# Designing a minibinder for a molybdopterin synthase sulfur carrier subunit

The target is the molybdopterin synthase sulfur carrier subunit from an unclassified Bacillota.

Target sequence: MVKVKVKVVANICDLVAGGADQEISMPADSTLADLLQKLIADSGEKFRHRIFSEDSQESDVVRKDIRLLINGRDYIFVEGLDSLLEDGDRVSIMPLMGGG

Starting binder: QRSKFSYEELLEYAFITSRGFLFILESLRESGNEEEYEDLAEDFEEFLEQSKEELKKKRKEEQ

Backbone model:
């Protein structure tokens, strides 16, 4: 088992069970995708739809206004949703908030 | 992974993401959420270093 610190930033935390700052135990060799699926299972479809696009042409497409970070590093420069999680990893889920 | 960025696309991605970080950091500072501010600031610093590394790689590829 590996322990992952999950930080859900800004108003996304209103959609996640367990709150904005939680520690989750995951099986060894779990990926970022596995963590997101666990959070969706715990939190429900509103959270799923906030993170993933509803466009059914491609499965598991993260919305363009979402950033996923592993220890501050953007997942798209690691291994994407297939990025492996390690014990003590910090995963942040952050919306892009534009402001005029 | 899902997309391969050109230099210009990577620069825009990093800029947009950085503005997102700054907006939230300012909100946390104004609300007095010091621990959350410090955590996110650490993430932002790492993101900036990663972005700098990726931009350098892309620039060399265009030489």
């Amino acid at each position: 088992m590996v322990k992952v610190k999950v930080k859900v930033v800004a108003n996304i935390c209103d959609l996640v069970a367990g709150g904005a700052d939680q520690e989750i135990s995951m099986p060894a060799d779990s990926t970022l995708a596995d963590l997101l699926q666990k959070l969706i299972a715990d939190s429900g479809e509103k959270f799923r739809h906030r993170i993933f696009s509803e466009d059914s042409q491609e499965s598991d497409v993260v919305r363009k206004d979402i950033r996923l970070l592993i220890n501050g590093r953007d997942y798209i420069f690691v291994e994407g949703l297939d990025s492996l999680l390690e014990d003590g990893d910090r995963v942040s889920i952050m919306p892009l908030m534009g402001g005029g | 992974q899902r997309s391969k960025f050109s230099y210009e696309e990577l620069l825009e991605y990093a800029f947009i993401t950085s503005r997102g970080f700054l907006f939230i950091l300012e909100s946390l500072r104004e609300s007095g959420n010091e621990e959350e501010y410090e955590d996110l600031a650490e993430d932002f610093e790492e993101f900036l270093e990663q972005s700098k590394e990726e931009l350098k790689k892309k620039r060399k590829e265009e030489q």

All structures and binding effects here are computed estimates, and none has been measured.

## Gly20Ser

Q: How does Gly20Ser compare with the starting binder in predicted affinity?

A: It outperforms it and becomes the parent sequence. Gly20, in the binder's first helix, only grazes target Leu96. Serine rests against that leucine and hydrogen-bonds to the backbone of target Pro95 and Met97, while binder Ile16 also reaches Leu96. A small hydroxyl side chain seems well suited to this loop's exposed backbone.

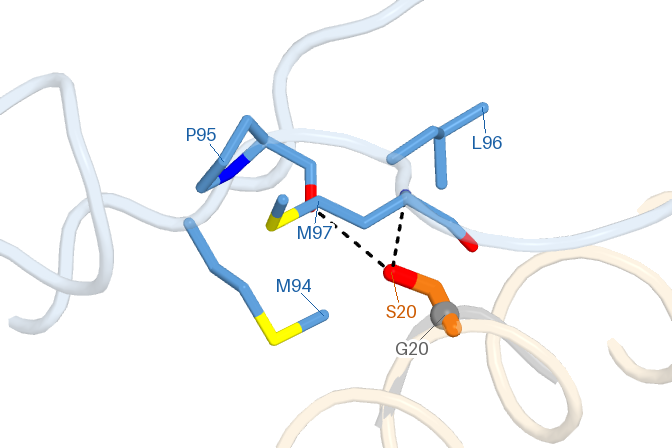
Gly20Ser beside target Met94, Pro95, Leu96 and Met97, with the old side chain gray, the new one orange and target residues blue. Here and below, any dashes link polar atoms that lie close in one sampled model; only those that persist from model to model count as bonds in the text.

## Glu54Asp

Q: Does Glu54Asp enhance predicted binding?

A: No, it sharply reduces it, so the parent sequence stays. Glu54, in the second helix, lies against target Phe77, whereas the shorter aspartate pairs with target Arg73. The binder shifts, gaining some contacts but losing the links from its Tyr13 to target Arg67 and its Asp43 to target Arg90. The rearrangement may cost more than the new pairing returns.

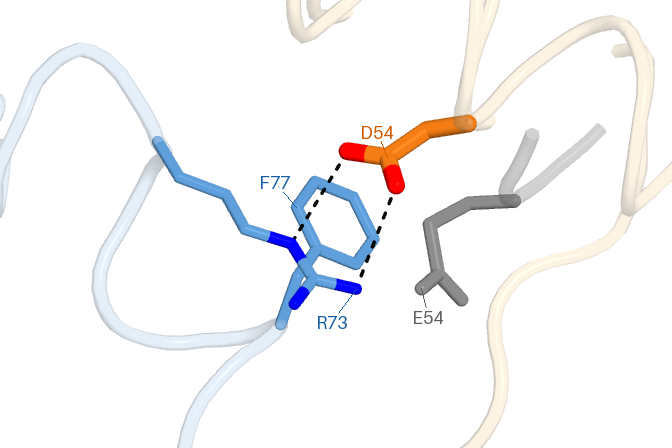
Glu54Asp with target Arg73 and Phe77.

## Tyr13Arg

Q: Does Tyr13Arg raise, lower or preserve predicted binding?

A: It preserves it and is not adopted. Tyr13, in the first helix, hydrogen-bonds to target Arg67 and Asp74 and touches Ile76 and Phe77. Arginine forms a salt bridge with Asp74, but loses Phe77 and brings positive charge near Arg67. These effects plausibly cancel.

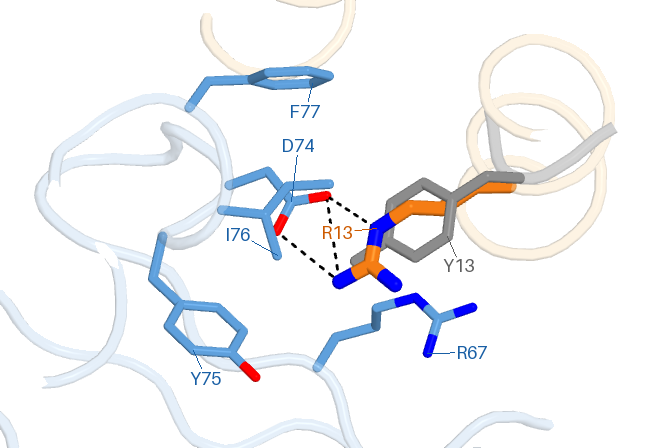
Tyr13Arg among target Arg67, Asp74, Tyr75, Ile76 and Phe77.

## Arg2Ile

Q: How does Arg2Ile compare with the parent sequence in modelled affinity?

A: It matches it closely and is set aside. In the binder's opening loop, isoleucine keeps arginine's contact with target Ile76 and Phe77 but drops the hydrogen bonds to the backbone of Phe77 and Val78. Those bonds appear dispensable.

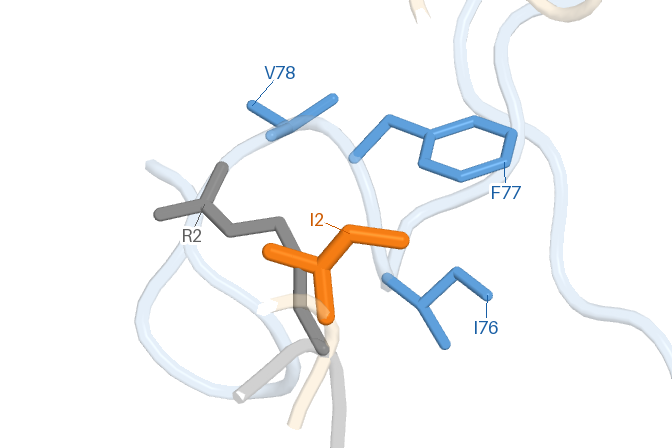
Arg2Ile near target Ile76, Phe77 and Val78.

## Ser20His

Q: Is Ser20His expected to enhance binding?

A: No, predicted binding falls steeply, and serine stays. Histidine still bonds to the backbone of target Pro95, but no longer to Met97. Binder Ile16, Phe23 and Ile24 lose touch with target Leu96, Gly98 and Met97, respectively, suggesting that the bulky ring props the helix away from the loop.

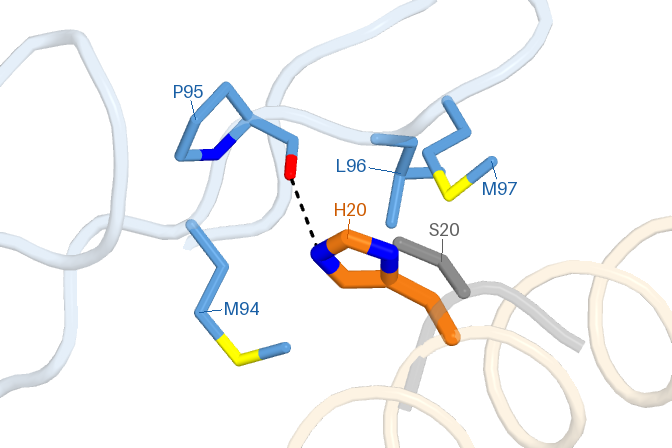
Ser20His beside target Met94, Pro95, Leu96 and Met97.

## Leu10Tyr

Q: Does Leu10Tyr raise, lower or preserve computed affinity?

A: It lowers it greatly and is discarded. Both side chains sit against target Phe77 from the first helix, so the contacts do not explain the drop. The larger, more polar tyrosine may simply fit less well.

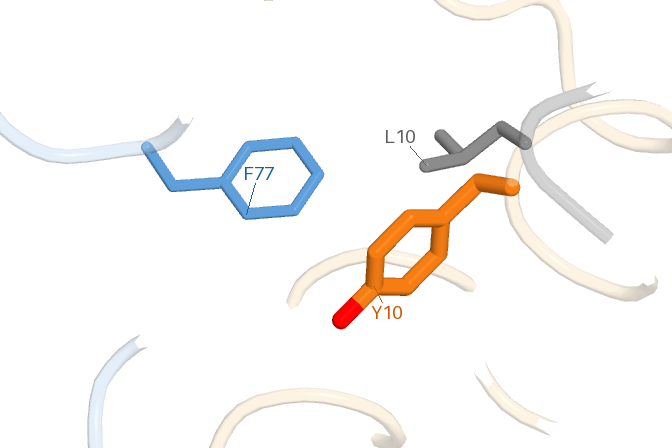
Leu10Tyr with target Phe77.

## Tyr13Phe, Ser20Arg, Asp43Phe and Phe47Glu

Q: How does a candidate with Tyr13Phe, Ser20Arg, Asp43Phe and Phe47Glu compare with the parent sequence?

A: Its predicted affinity falls far short, and it is dropped. The model finds no reliable placement, so new contacts cannot be read. The substitutions remove the hydroxyls of binder Tyr13 and Ser20, the charge pairing binder Asp43 with target Arg90, and the Phe47 ring beside target Asp74. Bulk at position 20 is a suspect, given the histidine result, but no single cause is isolated.

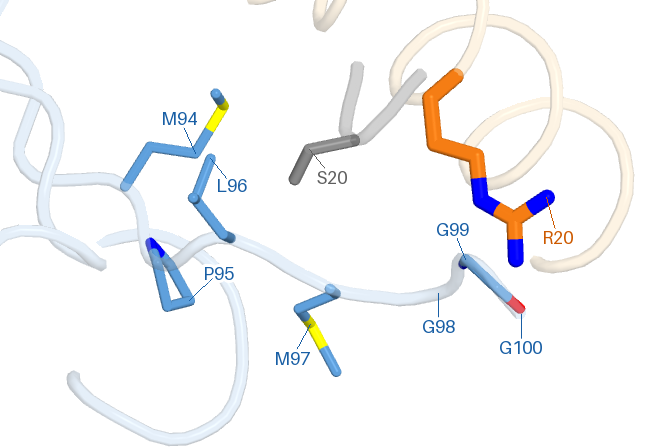
Ser20Arg, laid onto the earlier design's pose, beside target Met94 through Gly100.

## Phe23Leu

Q: Does Phe23Leu enhance modelled binding?

A: No, it is essentially unaltered, and the parent sequence stands. Phe23, in the first helix, covers target Met97 and Gly98, while leucine reaches only Met97. Binder Ser20 trades its Pro95 hydrogen bond for contact with target Met97. An aromatic ring seems unnecessary here.

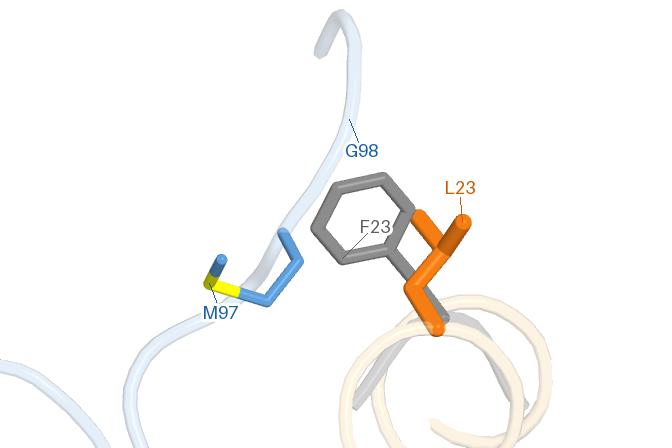
Phe23Leu with target Met97 and Gly98.

## Phe21Ile

Q: Is Phe21Ile predicted to raise, lower or preserve binding?

A: It is predicted to preserve it and is not kept. Phe21, in the first helix, rests on the hydrophobic target strand residues Leu69 and Met94, which isoleucine only brushes. Other contacts rearrange, including a salt bridge gained between binder Glu46 and target Arg73, and may compensate.

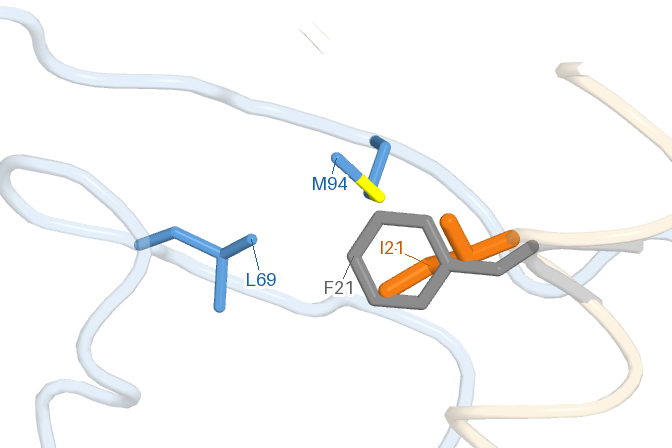
Phe21Ile facing target Leu69 and Met94.

## Arg2Ala, Tyr13Arg, Glu36Gln and Glu54Asp

Q: How do Arg2Ala, Tyr13Arg, Glu36Gln and Glu54Asp together compare with the parent sequence?

A: The candidate outperforms it in predicted affinity, and all four substitutions carry forward. Ala2 stays against target Ile76 and Phe77 and makes a backbone-to-backbone hydrogen bond with Ile76. Arg13 pairs with target Asp74, while position 36, in the second helix, has no lasting target contact before or after. Asp54 pairs with target Arg73 and this time retains Phe77.

Nearby, binder Asp43 switches from target Arg90 to Lys7, binder Glu46 takes over Arg90, and binder Gln1 bonds to the backbone of target Glu79. No one substitution can claim the gain. Alone, Tyr13Arg is neutral and Glu54Asp strongly unfavorable, so context evidently matters.

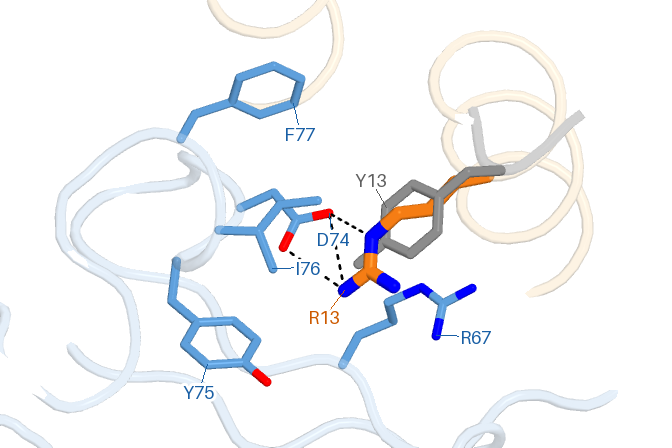
Tyr13Arg among target Arg67, Asp74, Tyr75, Ile76 and Phe77.

## Phe47Tyr

Q: Does Phe47Tyr enhance predicted binding?

A: No, it stays about level, so phenylalanine remains. In the current parent sequence, this second-helix ring lies against target Leu69. Tyrosine does the same, and its hydroxyl finds no evident partner.

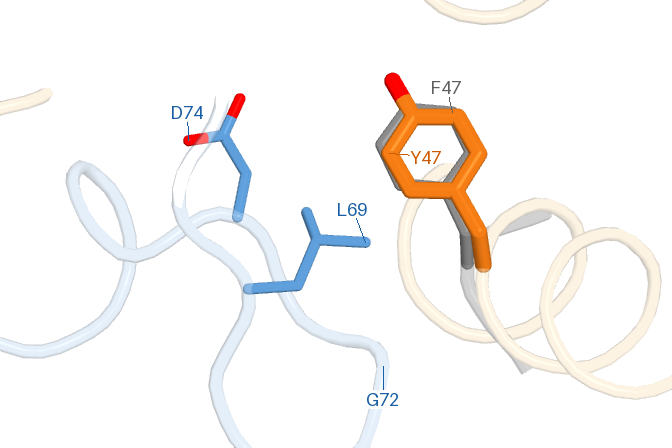
Phe47Tyr near target Leu69, Gly72 and Asp74.

## Leu10Pro, Ile24Thr, Gln50Leu and Asp54Glu

Q: Do Leu10Pro, Ile24Thr, Gln50Leu and Asp54Glu together raise, lower or preserve computed affinity?

A: They lower it, and none is kept. Ile24, in the first helix, nestles among target Val9, Met94 and Met97, whereas the smaller, polar threonine only skims Met97. Pro10 still touches target Phe77, but proline tends to distort helices, and binder Gln1 and Ala2 lose their backbone bonds to the target.

In the second helix, Leu50 adds target Gly72 to glutamine's Arg73 contact, and Glu54 keeps the Arg73 salt bridge. Lost hydrophobic contact and helix strain are plausible causes, though neither is tested alone.

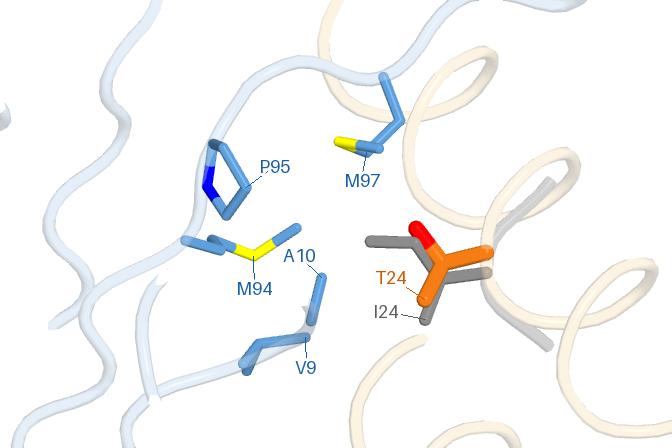
Ile24Thr among target Val9, Ala10, Met94, Pro95 and Met97.

## Phe21Leu, Asp43Asn, Glu46Ala and Phe47Lys

Q: How does a candidate with Phe21Leu, Asp43Asn, Glu46Ala and Phe47Lys compare with the parent sequence?

A: It falls far short in predicted affinity, has no dependable modelled position, and is discarded. Binder Asp43 and Glu46 lose the charges that pair with target Lys7 and Arg90. Both rings against target Leu69 also go, one replaced by a charged lysine. Weakening electrostatic and hydrophobic contacts together may be too much, but the blame cannot be divided.

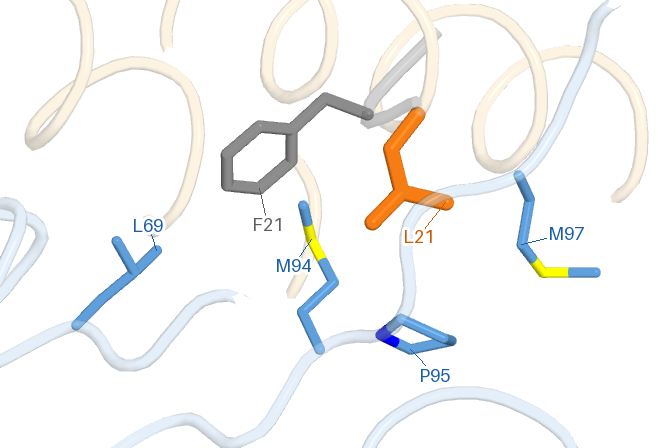
Phe21Leu, laid onto the earlier design's pose, near target Leu69, Met94, Pro95 and Met97.

## Asp43Leu

Q: Does Asp43Leu enhance modelled binding?

A: Yes, it does, and this candidate becomes the parent sequence. The second-helix position gives up its salt bridge with target Lys7 and instead meets target Leu69, alongside binder Phe21 and Phe47. Extending this hydrophobic cluster is probably worth more than a charge pair that competes with water.

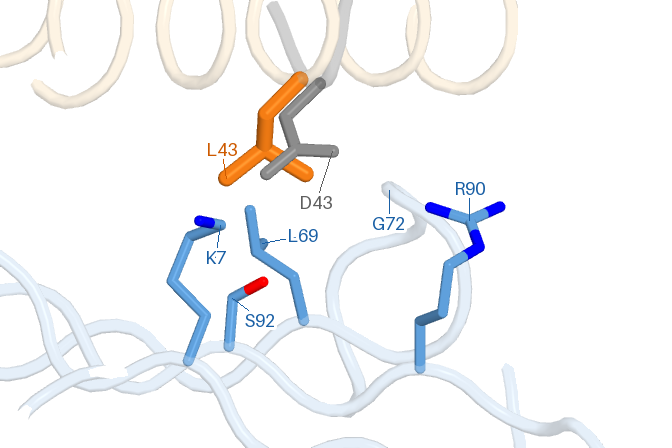
Asp43Leu among target Lys7, Leu69, Gly72, Arg90 and Ser92.

## Asp54Val

Q: Does Asp54Val raise, lower or preserve expected affinity?

A: It preserves it, and aspartate stays. Valine cannot form the salt bridge with target Arg73, but touches both that residue and Phe77. Binder Gln50 and Glu53 pick up polar bonds to Arg73, which may cover the loss.

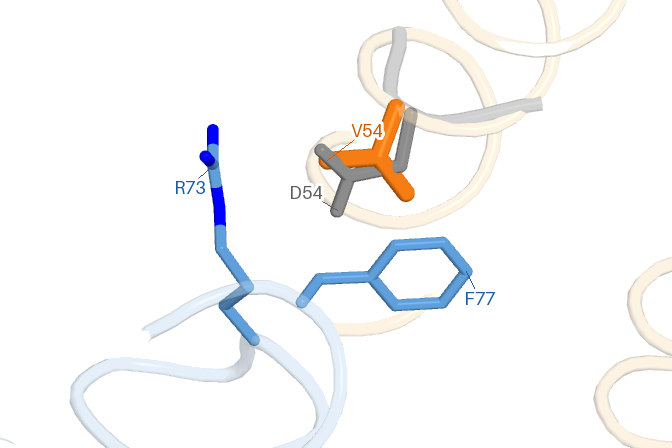
Asp54Val with target Arg73 and Phe77.

## Phe23Gln

Q: How does Phe23Gln compare with the parent sequence in predicted affinity?

A: It matches it closely and is not adopted. Glutamine keeps contact with target Met97 and reaches Gly100 in place of Gly98, while binder Ser20 loses its bond to target Pro95. As with leucine, the result suggests a permissive position.

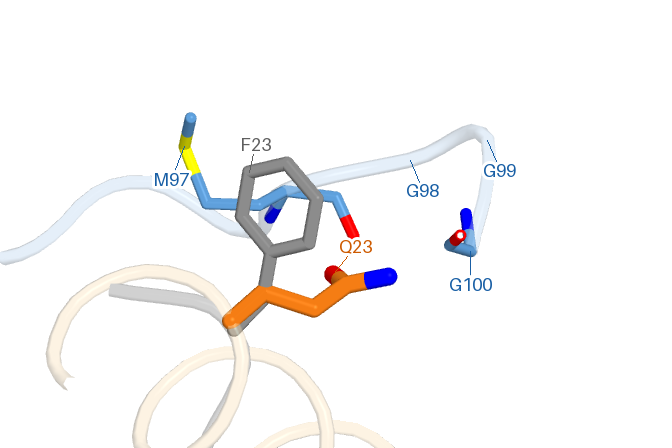
Phe23Gln beside target Met97, Gly98, Gly99 and Gly100.

## What this target wants from a binder

The best design carries Arg2Ala, Tyr13Arg, Gly20Ser, Glu36Gln, Asp43Leu and Glu54Asp. It is predicted to bind far better than the starting binder, with a confidently modelled interface.

Final binder: QASKFSYEELLERAFITSRSFLFILESLRESGNEEQYEDLAELFEEFLEQSKEDLKKKRKEEQ

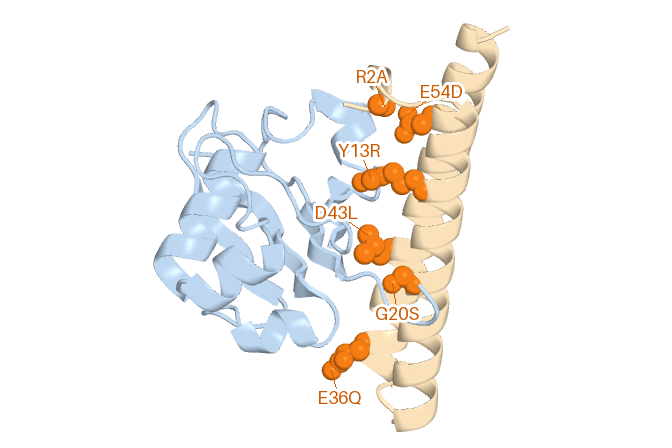
The final complex, with the target pale blue, the binder pale orange and side chains that differ from the start shown as orange spheres.

The predictions favor hydrophobic cover over target Val9, Leu69, Met94 and Met97, supplied by binder Phe21, Ile24, Leu40, Leu43 and Phe47. Leucine at 43 is preferred to aspartate, while isoleucine at 21 and tyrosine at 47 are each tolerated. Beside the target's Pro95–Met97 backbone, they favor a small hydrogen-bonding residue, serine, at binder position 20. Against target Phe77, leucine suits position 10.

Polar contacts surround this patch: binder Arg13 meets target Asp74, Thr17 meets Arg67, Asp39 meets Lys7, Glu46 meets Arg90, and Asp54 meets Arg73. Positions 2, 13 and 23 accept alternatives. At 54, the outcome depends on context, and the tolerated variants all keep contact with target Phe77.

The predictions argue against bulk at position 20 and tyrosine at 10. Less certainly, since the evidence comes from combined substitutions, they discourage proline in the first helix, a small polar residue at 24 and a charge at 47.